Designing a nanobody against a STAS domain protein

The target is a STAS domain-containing protein from Pseudonocardiaceae. The site spans helical surface, a neighboring strand and nearby loops.

Target sequence: MTLYTKVEMDDDEATVTLTGYAGQEAVLTLDQLISAVALLPVRRLVFDLERLTALPSAGIRSLLMAHQTAGPGLRIEITGARGAVAETIQLSGFSGVSAPPIALVA

Starting nanobody: QVQLVESGGGLVQAGGSLRLSCAASGFTYKILAAAWYRQAPGKEREWVAAILLLYDITRYADSVKGRFTISRDNAKNTVYLQMNSLKPEDTAVYYCNVLVYPALYDYRRYWGQGTQVTVSA

Folding the sequences together gives this model.
């Protein structure tokens, strides 16, 4: 059971696809992925979870932290979440709608 | 600790080329992603190029597309910016930023002294 990640770019939009099973050790990989994509000059970041069967609570916190720290020029969305992953995201209060951009980019 | 050192700048005539280097020093680690920025006198720092190594993604600002190439040497912990067909408007101090593994710090908040690039007409 393995987590597969894919990053696709279209103009100022990045799509991150998470596929398979994310155990606790995959949380570090997710944090690194989020940090790497933050170096791109994008206005919209979409996490596609359609094929993700599991995501631990720490992984959901990573997505929520990215959402809370995004600046006004960056919108973060989550799409395709199913089953227990979708329920956990809904219980954490994440809406998948934009948050203020991080004012850390020079 | 990880320190970023930019080098390779200098004075060059319009139409010329320079290759900038960005090396991260400290303990053994792997570069996962990098970006270059520049700042001309009296202007805000602007994003120039980025590379996400794990995903083979490169992006460039419109003003440098086709002239600049970002890359990494697999044998070294070094990121490069090859700058061709340089123009006077490329004159600026150039800065790099990198994501490394294992990462213990928020490296995106560290800016080195940069390397000066001056393009004369």
């Amino acid at each position: 059971m393995t987590l597969y990640t894919k990053v696709e770019m279209d103009d100022d939009e990045a799509t991150v696809t998470l596929t398979g099973y994310a155990g606790q050790e995959a949380v570090l990989t997710l944090d690194q992925l989020i940090s790497a994509v933050a170096l791109l000059p994008v206005r919209r970041l979409v996490f596609d979870l359609e094929r993700l069967t599991a995501l631990p609570s720490a992984g959901i916190r990573s997505l929520l932290m990215a959402h809370q720290t995004a600046g006004p020029g960056l919108r973060i969305e989550i799409t395709g979440a199913r089953g227990a992953v979708a329920e956990t995201i809904q219980l954490s209060g994440f809406s998948g709608v934009s948050a203020p951009p991080i004012a850390l980019v020079a | 600790q990880v320190q970023l050192v930019e080098s390779g700048g200098g004075l060059v005539q319009a139409g010329g080329s320079l290759r900038l280097s960005c090396a991260a020093s400290g303990f053994t680690y792997k570069i996962l992603a990098a970006a270059w920025y520049r700042q001309a006198p009296g202007k805000e720092r602007e994003w120039v190029a980025a590379i996400l190594l794990l995903y083979d993604i490169t992006r460039y600002a419109d003003s440098v597309k086709g002239r600049f190439t970002i890359s990494r040497d697999n044998a070294k912990n070094t990121v490069y910016l090859q700058m061709n067909s340089l123009k006077p408007e490329d004159t600026a101090v150039y800065y790099c930023n990198v994501l490394v593994y294992p990462a213990l710090y928020d490296y995106r908040r560290y800016w080195g002294q940069g390397t000066q690039v001056t393009v004369s007409a």

All structures and outcomes here are computed, not measured in an assay. Numbering runs sequentially along each chain, without an antibody scheme, and CDR1 to CDR3 are the nanobody's binding loops. Each candidate makes substitutions in the working design, the best binder so far, and is compared with it.

Problem: What is the expected effect of alanine 35 to phenylalanine with arginine 108 to proline?

Solution: They are expected to diminish binding greatly. Ala35 (CDR1) grazes target Leu39 and Arg108 (CDR3) grazes target Ser35, but the candidate has no reliable placement. The ring may crowd the interface, or proline may distort the loop.

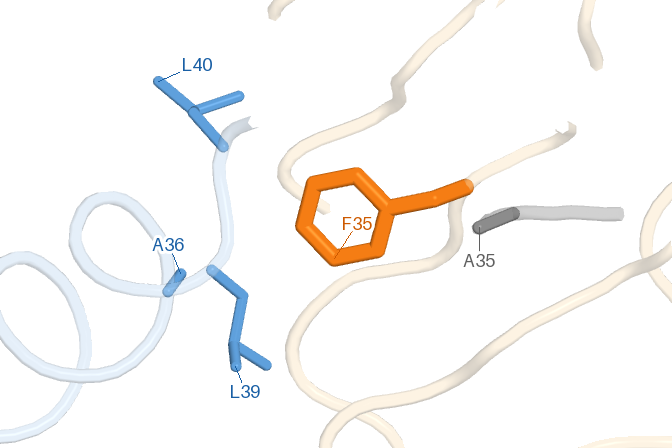
Alanine 35 to phenylalanine near target Ala36, Leu39 and Leu40, with the old side chain gray, the new one orange and target residues blue. In every panel, a dashed line is a polar contact in that particular model; the text follows the consensus of the predictions, so the two can differ.

Problem: How does leucine 52 to phenylalanine with tyrosine 107 to asparagine compare with the working design?

Solution: Predicted binding is far weaker. Leu52 (CDR2) nestles against target Ala36, Val37 and Leu40, while Tyr107 (CDR3) brushes target Ser35. No convincing complex emerges, perhaps because a rigid ring fits that nonpolar patch poorly or asparagine offers too little surface.

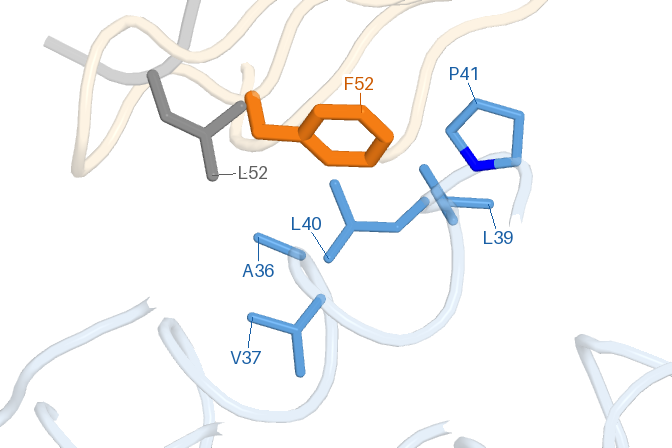
Leucine 52 to phenylalanine beside target Ala36, Val37 and Leu40.

Problem: Is the binder improved by leucine 99 to glycine with tyrosine 107 to lysine?

Solution: It appears not; predicted binding worsens sharply. In CDR3, Leu99 rests on target Ser35 and Ala36, with Tyr107 alongside. The candidate's position is uncertain. Removing leucine while swapping a ring for a charge may leave this helix poorly covered.

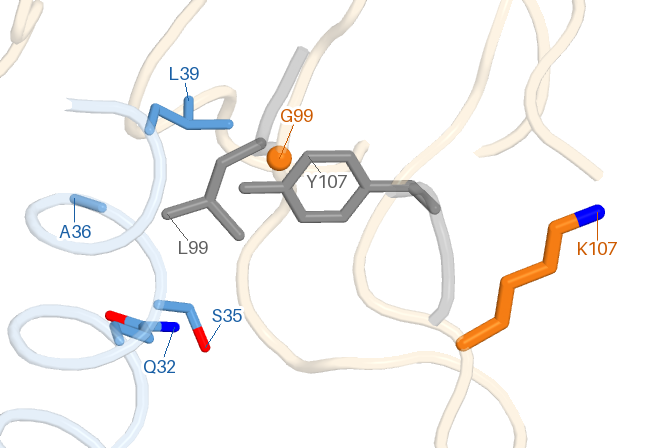
Leucine 99 to glycine and tyrosine 107 to lysine, overlaid on the earlier pose near target Ser35, Ala36 and Leu39.

Problem: Should alanine 50 to serine with tyrosine 101 to glycine count as a gain of binding?

Solution: No, it is predicted to lose binding. Position 50 (CDR2) only skims target Leu39 either way. Tyr101 (CDR3) lies against target Leu28 and Gln32, whereas glycine hardly reaches Gln32. The binder shifts, and its framework Trp47 loses a hydrogen bond to the target Leu39 backbone. Reduced packing at 101 is a plausible cause.

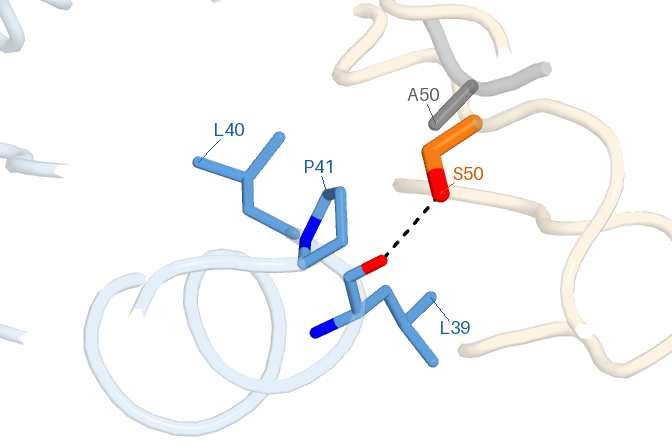
Alanine 50 to serine near target Leu39, Leu40 and Pro41.

Problem: Does alanine 33 to valine with isoleucine 57 to valine leave binding unchanged?

Solution: No, predicted binding goes up. Val33 (CDR1) keeps alanine's contact with target Ala36 and adds Leu40, while Val57 (CDR2) covers target Val7 and Met9 as isoleucine does. The binder shifts, giving up the Trp47 hydrogen bond but bringing its Leu52 onto target Val7. A snugger nonpolar fit may explain the gain. This becomes the working design.

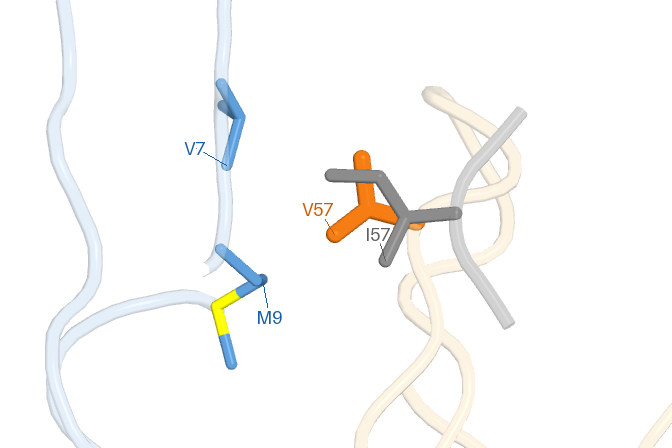
Isoleucine 57 to valine against target Val7 and Met9.

Problem: After tyrosine 55 to histidine and leucine 104 to proline, is binding more or less avid?

Solution: Much less avid, by prediction. His55 (CDR2) retains tyrosine's hydrogen bond to target Thr5 but no longer reaches Lys6 or Leu33. Leu104 (CDR3) covers target Val27, Leu28 and Asp31, a patch proline scarcely meets. Binder Lys65 also loses its salt bridge to target Asp11. Lost packing in both loops probably contributes.

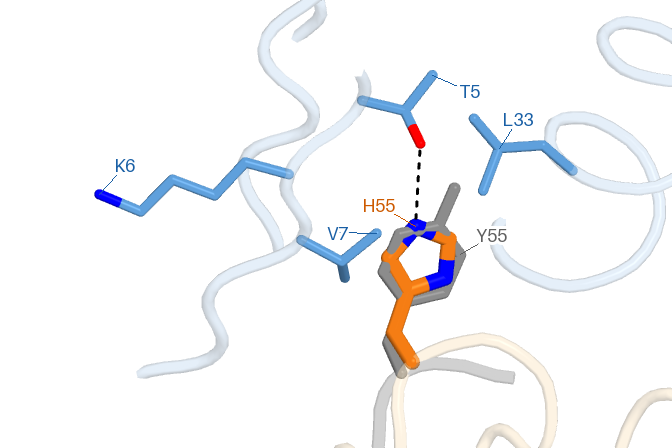
Tyrosine 55 to histidine beside target Thr5, Lys6, Val7 and Leu33.

Problem: What should be expected from tyrosine 55 to histidine with arginine 109 to glutamate?

Solution: Binding is expected to fall steeply. His55 again holds target Thr5 and Val7 without Lys6 or Leu33. Arg109 (CDR3) hydrogen bonds to the target Leu39 backbone, while glutamate makes no lasting contact. A negative side chain cannot donate to a backbone carbonyl, which may compound the thinner packing.

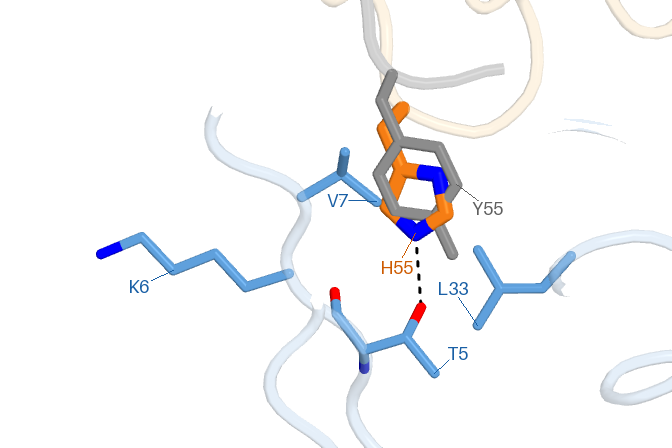
Tyrosine 55 to histidine near target Thr5, Val7 and Leu33.

Problem: How does tyrosine 55 to histidine with tyrosine 101 to leucine bind, compared with the working design?

Solution: Predicted binding is about the same, so the working design stays. His55 keeps target Thr5, Lys6 and Val7 but misses Leu33. Leu101 retains packing on target Asp31 and Gln32, giving up Leu28 and tyrosine's hydrogen bond to Asp31. Histidine is tolerable here, which casts suspicion on its earlier partners, Pro104 and Glu109. The Arg109 hydrogen bond disappears here too, so its loss alone hardly explains the preceding drop.

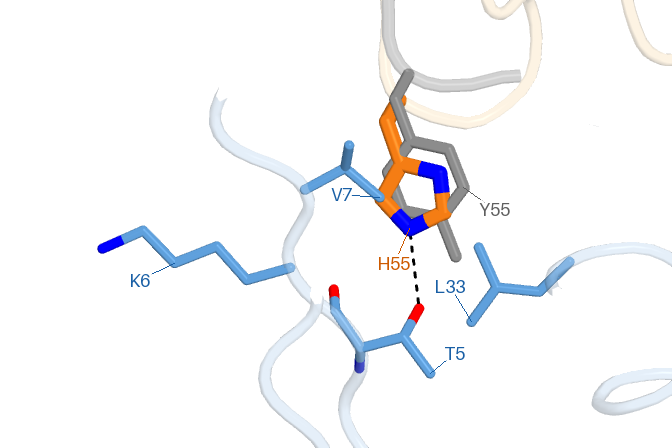
Tyrosine 55 to histidine with target Thr5, Lys6, Val7 and Leu33.

Problem: Do leucine 54 to glutamate and tyrosine 101 to leucine improve the binder?

Solution: It appears so; predicted binding strengthens. Position 54 (CDR2) has no persistent target contact before or after, and Leu101 again sits on target Asp31 and Gln32. Binder Asp62 no longer lies close to target Asp11, possibly easing repulsion, but the contacts do not clearly explain the gain. Both substitutions join the working design.

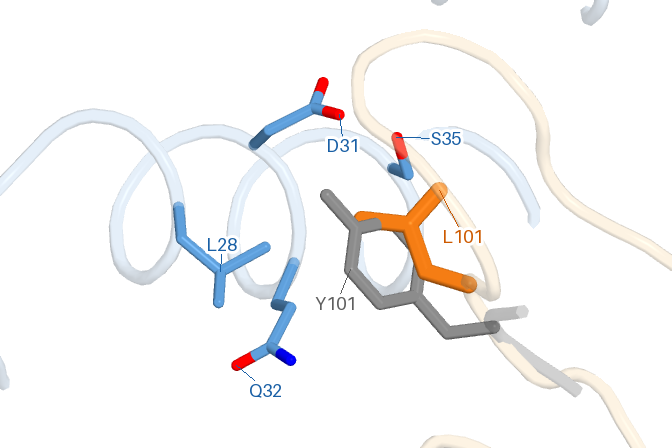
Tyrosine 101 to leucine near target Leu28, Asp31 and Gln32.

Problem: Is leucine 32 to aspartate with threonine 58 to valine a gain-of-binding variant?

Solution: No, the predicted loss is large. Leu32 (CDR1) leans on target Gln32, and Thr58 (CDR2) just reaches target Met9. The candidate finds no dependable pose. Aspartate is shorter than leucine and costly to bury, making it the likelier cause.

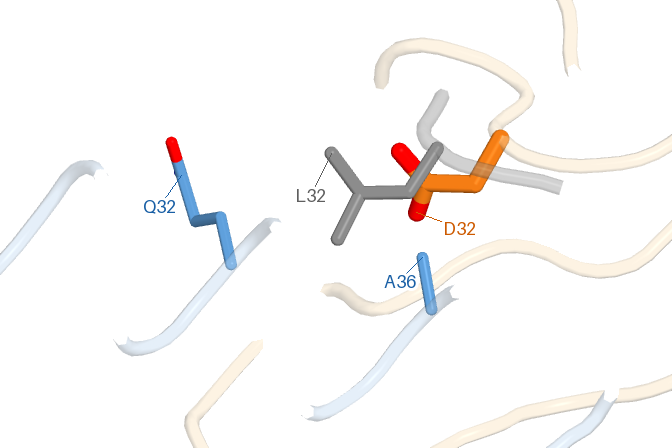
Leucine 32 to aspartate near target Gln32 and Ala36.

Problem: Is binding unchanged by leucine 52 to phenylalanine with tyrosine 55 to arginine?

Solution: No, predicted binding goes far down. Leu52 contacts target Val7 and Ala36, and Tyr55 spans target Thr5, Lys6, Val7 and Leu33. No trustworthy arrangement replaces these contacts. Phenylalanine may again be too bulky, and arginine brings positive charge near target Lys6.

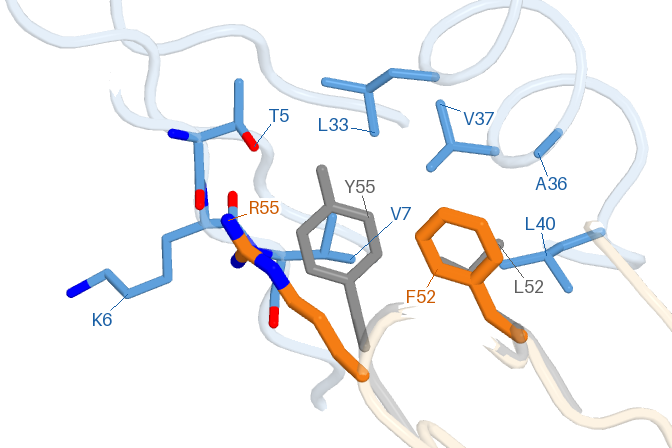
Tyrosine 55 to arginine and leucine 52 to phenylalanine, overlaid on the earlier pose near target Thr5, Lys6, Val7 and Ala36.

Problem: With alanine 103 to serine and tyrosine 105 to serine, does the binder hold more or less avidly?

Solution: Far less avidly, the prediction suggests. In CDR3, Ala103 merely brushes target Asp31, but Tyr105 packs against target Asp31, Arg61 and Ser62 and hydrogen bonds to the Ala58 backbone. The candidate cannot be placed with confidence, probably because serine lacks the ring's reach.

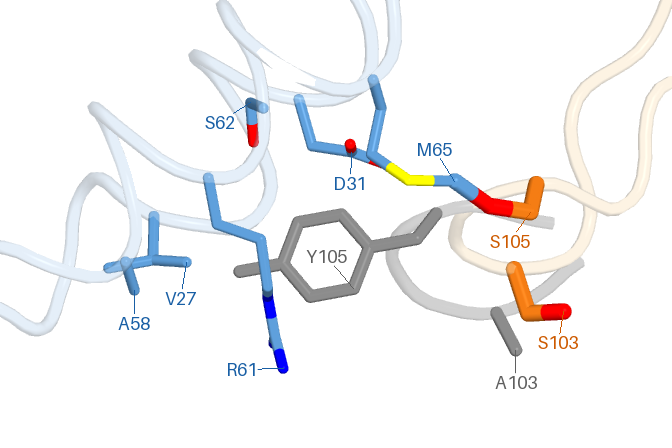
Tyrosine 105 to serine and alanine 103 to serine near target Asp31, Ala58, Arg61 and Ser62.

Problem: What effect is expected from leucine 99 to glycine with tyrosine 107 to phenylalanine?

Solution: They are expected to enhance binding. Gly99 gives up leucine's contact with target Leu39. Tyr107 touches target Leu39 and Thr69, whereas Phe107 lies along Ser35, Ala36 and Leu39. Binder Val33, Ala50 and Leu52 also gain packing. The ring may settle into space that leucine vacates, something the earlier lysine would do poorly. This pair is carried forward in the working design.

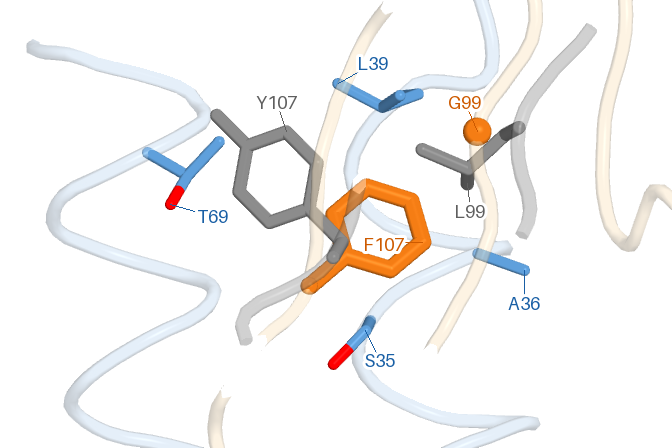
Tyrosine 107 to phenylalanine and leucine 99 to glycine beside target Ser35, Ala36, Leu39 and Thr69.

Problem: How does tyrosine 55 to aspartate with tyrosine 105 to lysine compare?

Solution: It is predicted to bind much more weakly. Tyr55 covers target Thr5, Val7 and Leu33, and Tyr105 now reaches target Met65 as well. With both rings replaced, the binder has no credible placement. Charged side chains probably substitute poorly for these broad packing surfaces.

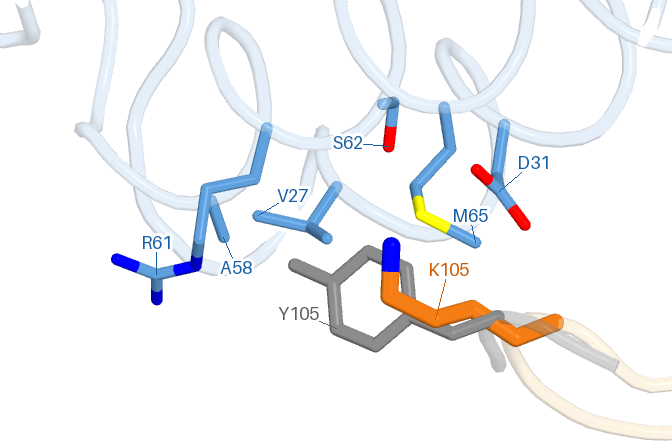
Tyrosine 105 to lysine near target Asp31, Arg61, Ser62 and Met65.

Problem: Is the binder improved by arginine 59 to phenylalanine with tyrosine 105 to asparagine?

Solution: It appears not; modelled binding worsens greatly. Arg59 (CDR2) forms a salt bridge with target Asp11 and hydrogen bonds to the Asp11 and Pro41 backbones. Phenylalanine only packs, against target Met9 and Leu40. Asn105 keeps just a backbone hydrogen bond to target Asp31, and binder Val57 leaves the strand. Both sides of the interface seem to suffer.

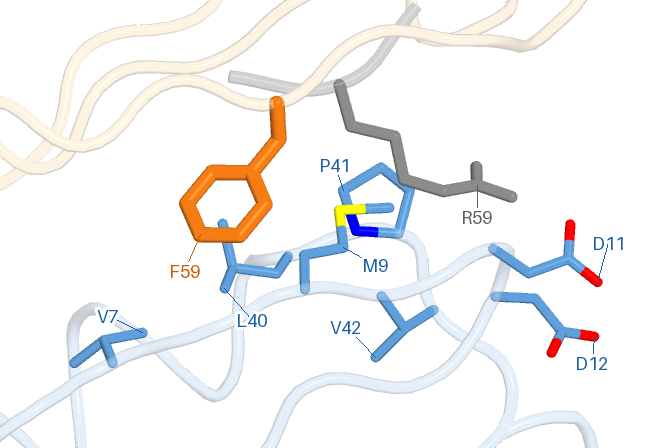
Arginine 59 to phenylalanine near target Met9, Asp11, Leu40 and Pro41.

Problem: Does arginine 59 to tyrosine with phenylalanine 107 to tyrosine gain binding?

Solution: No, it is predicted to lose a great deal. Tyr59 lies along the target strand and hydrogen bonds to the Val7 backbone, but the salt bridge is gone. Tyr107 keeps target Ser35 and Leu39, trading Ala36 for Ala38. The binder shifts, and its Tyr55 loses the hydrogen bond to target Thr5. Since earlier working designs carry Tyr107, losing arginine is the stronger suspect.

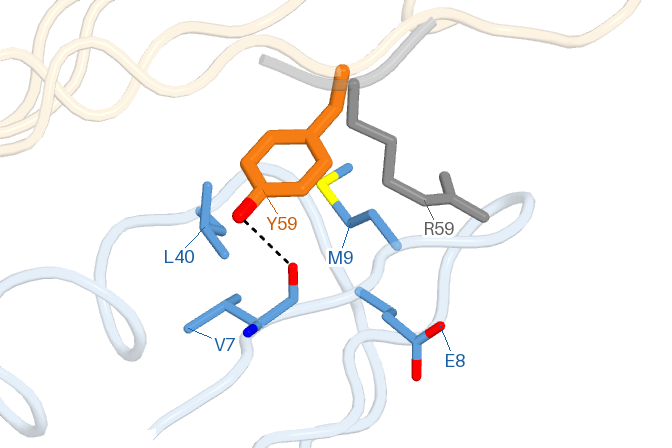
Arginine 59 to tyrosine near target Val7, Glu8, Met9 and Leu40, with the old binder overlaid on the new pose.

Problem: Do leucine 32 to valine and tyrosine 55 to asparagine leave binding unchanged?

Solution: No, predicted binding drops heavily, and the pose becomes uncertain. Shorter side chains may fail to reach target Gln32 from position 32, or target Thr5, Val7 and Leu33 from position 55.

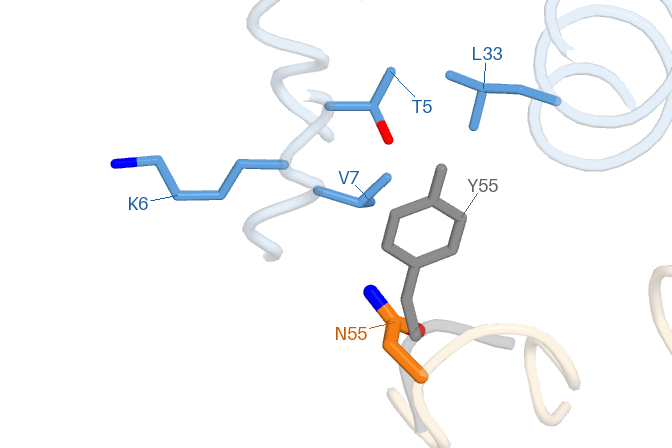
Tyrosine 55 to asparagine, overlaid on the earlier pose near target Thr5, Val7 and Leu33.

The best design overall carries Val33, Glu54, Val57, Gly99, Leu101 and Phe107. It is predicted to bind far better than the starting nanobody, with a confidently modelled interface.

Final nanobody: QVQLVESGGGLVQAGGSLRLSCAASGFTYKILVAAWYRQAPGKEREWVAAILLEYDVTRYADSVKGRFTISRDNAKNTVYLQMNSLKPEDTAVYYCNVGVLPALYDFRRYWGQGTQVTVSA

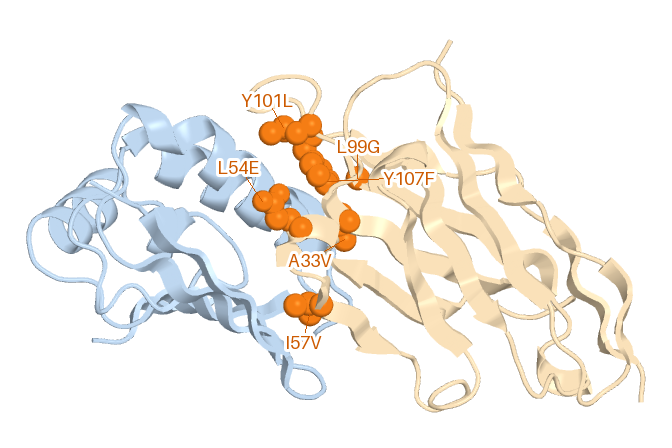
The whole final complex, with the target pale blue, the binder pale orange and side chains that differ from the start as orange spheres.

The predictions favor well-fitted nonpolar coverage of the target helix from Val27 to Leu39 and of adjoining Leu40, supplied by binder Leu32, Val33, Leu52, Leu101, Leu104 and Phe107, with Gly99 apparently leaving room. On the target strand, they favor binder Val57 over Val7 and Met9, and a hydrogen-bonding ring at 55, where tyrosine is retained and histidine is tolerated in one pairing. Binder Arg59 supplies positive charge for target Asp11, and Tyr105 supplies a long ring and hydroxyl toward target Ala58, Arg61 and Met65.

The predictions disfavor candidates with phenylalanine at 35 or 52, shorter side chains at 32, rings at 59, glycine at 101, proline at 104 or 108, glutamate at 109, and charged or small polar residues at 55, 105 or 107. Because substitutions come in pairs throughout, each single-position preference remains an inference.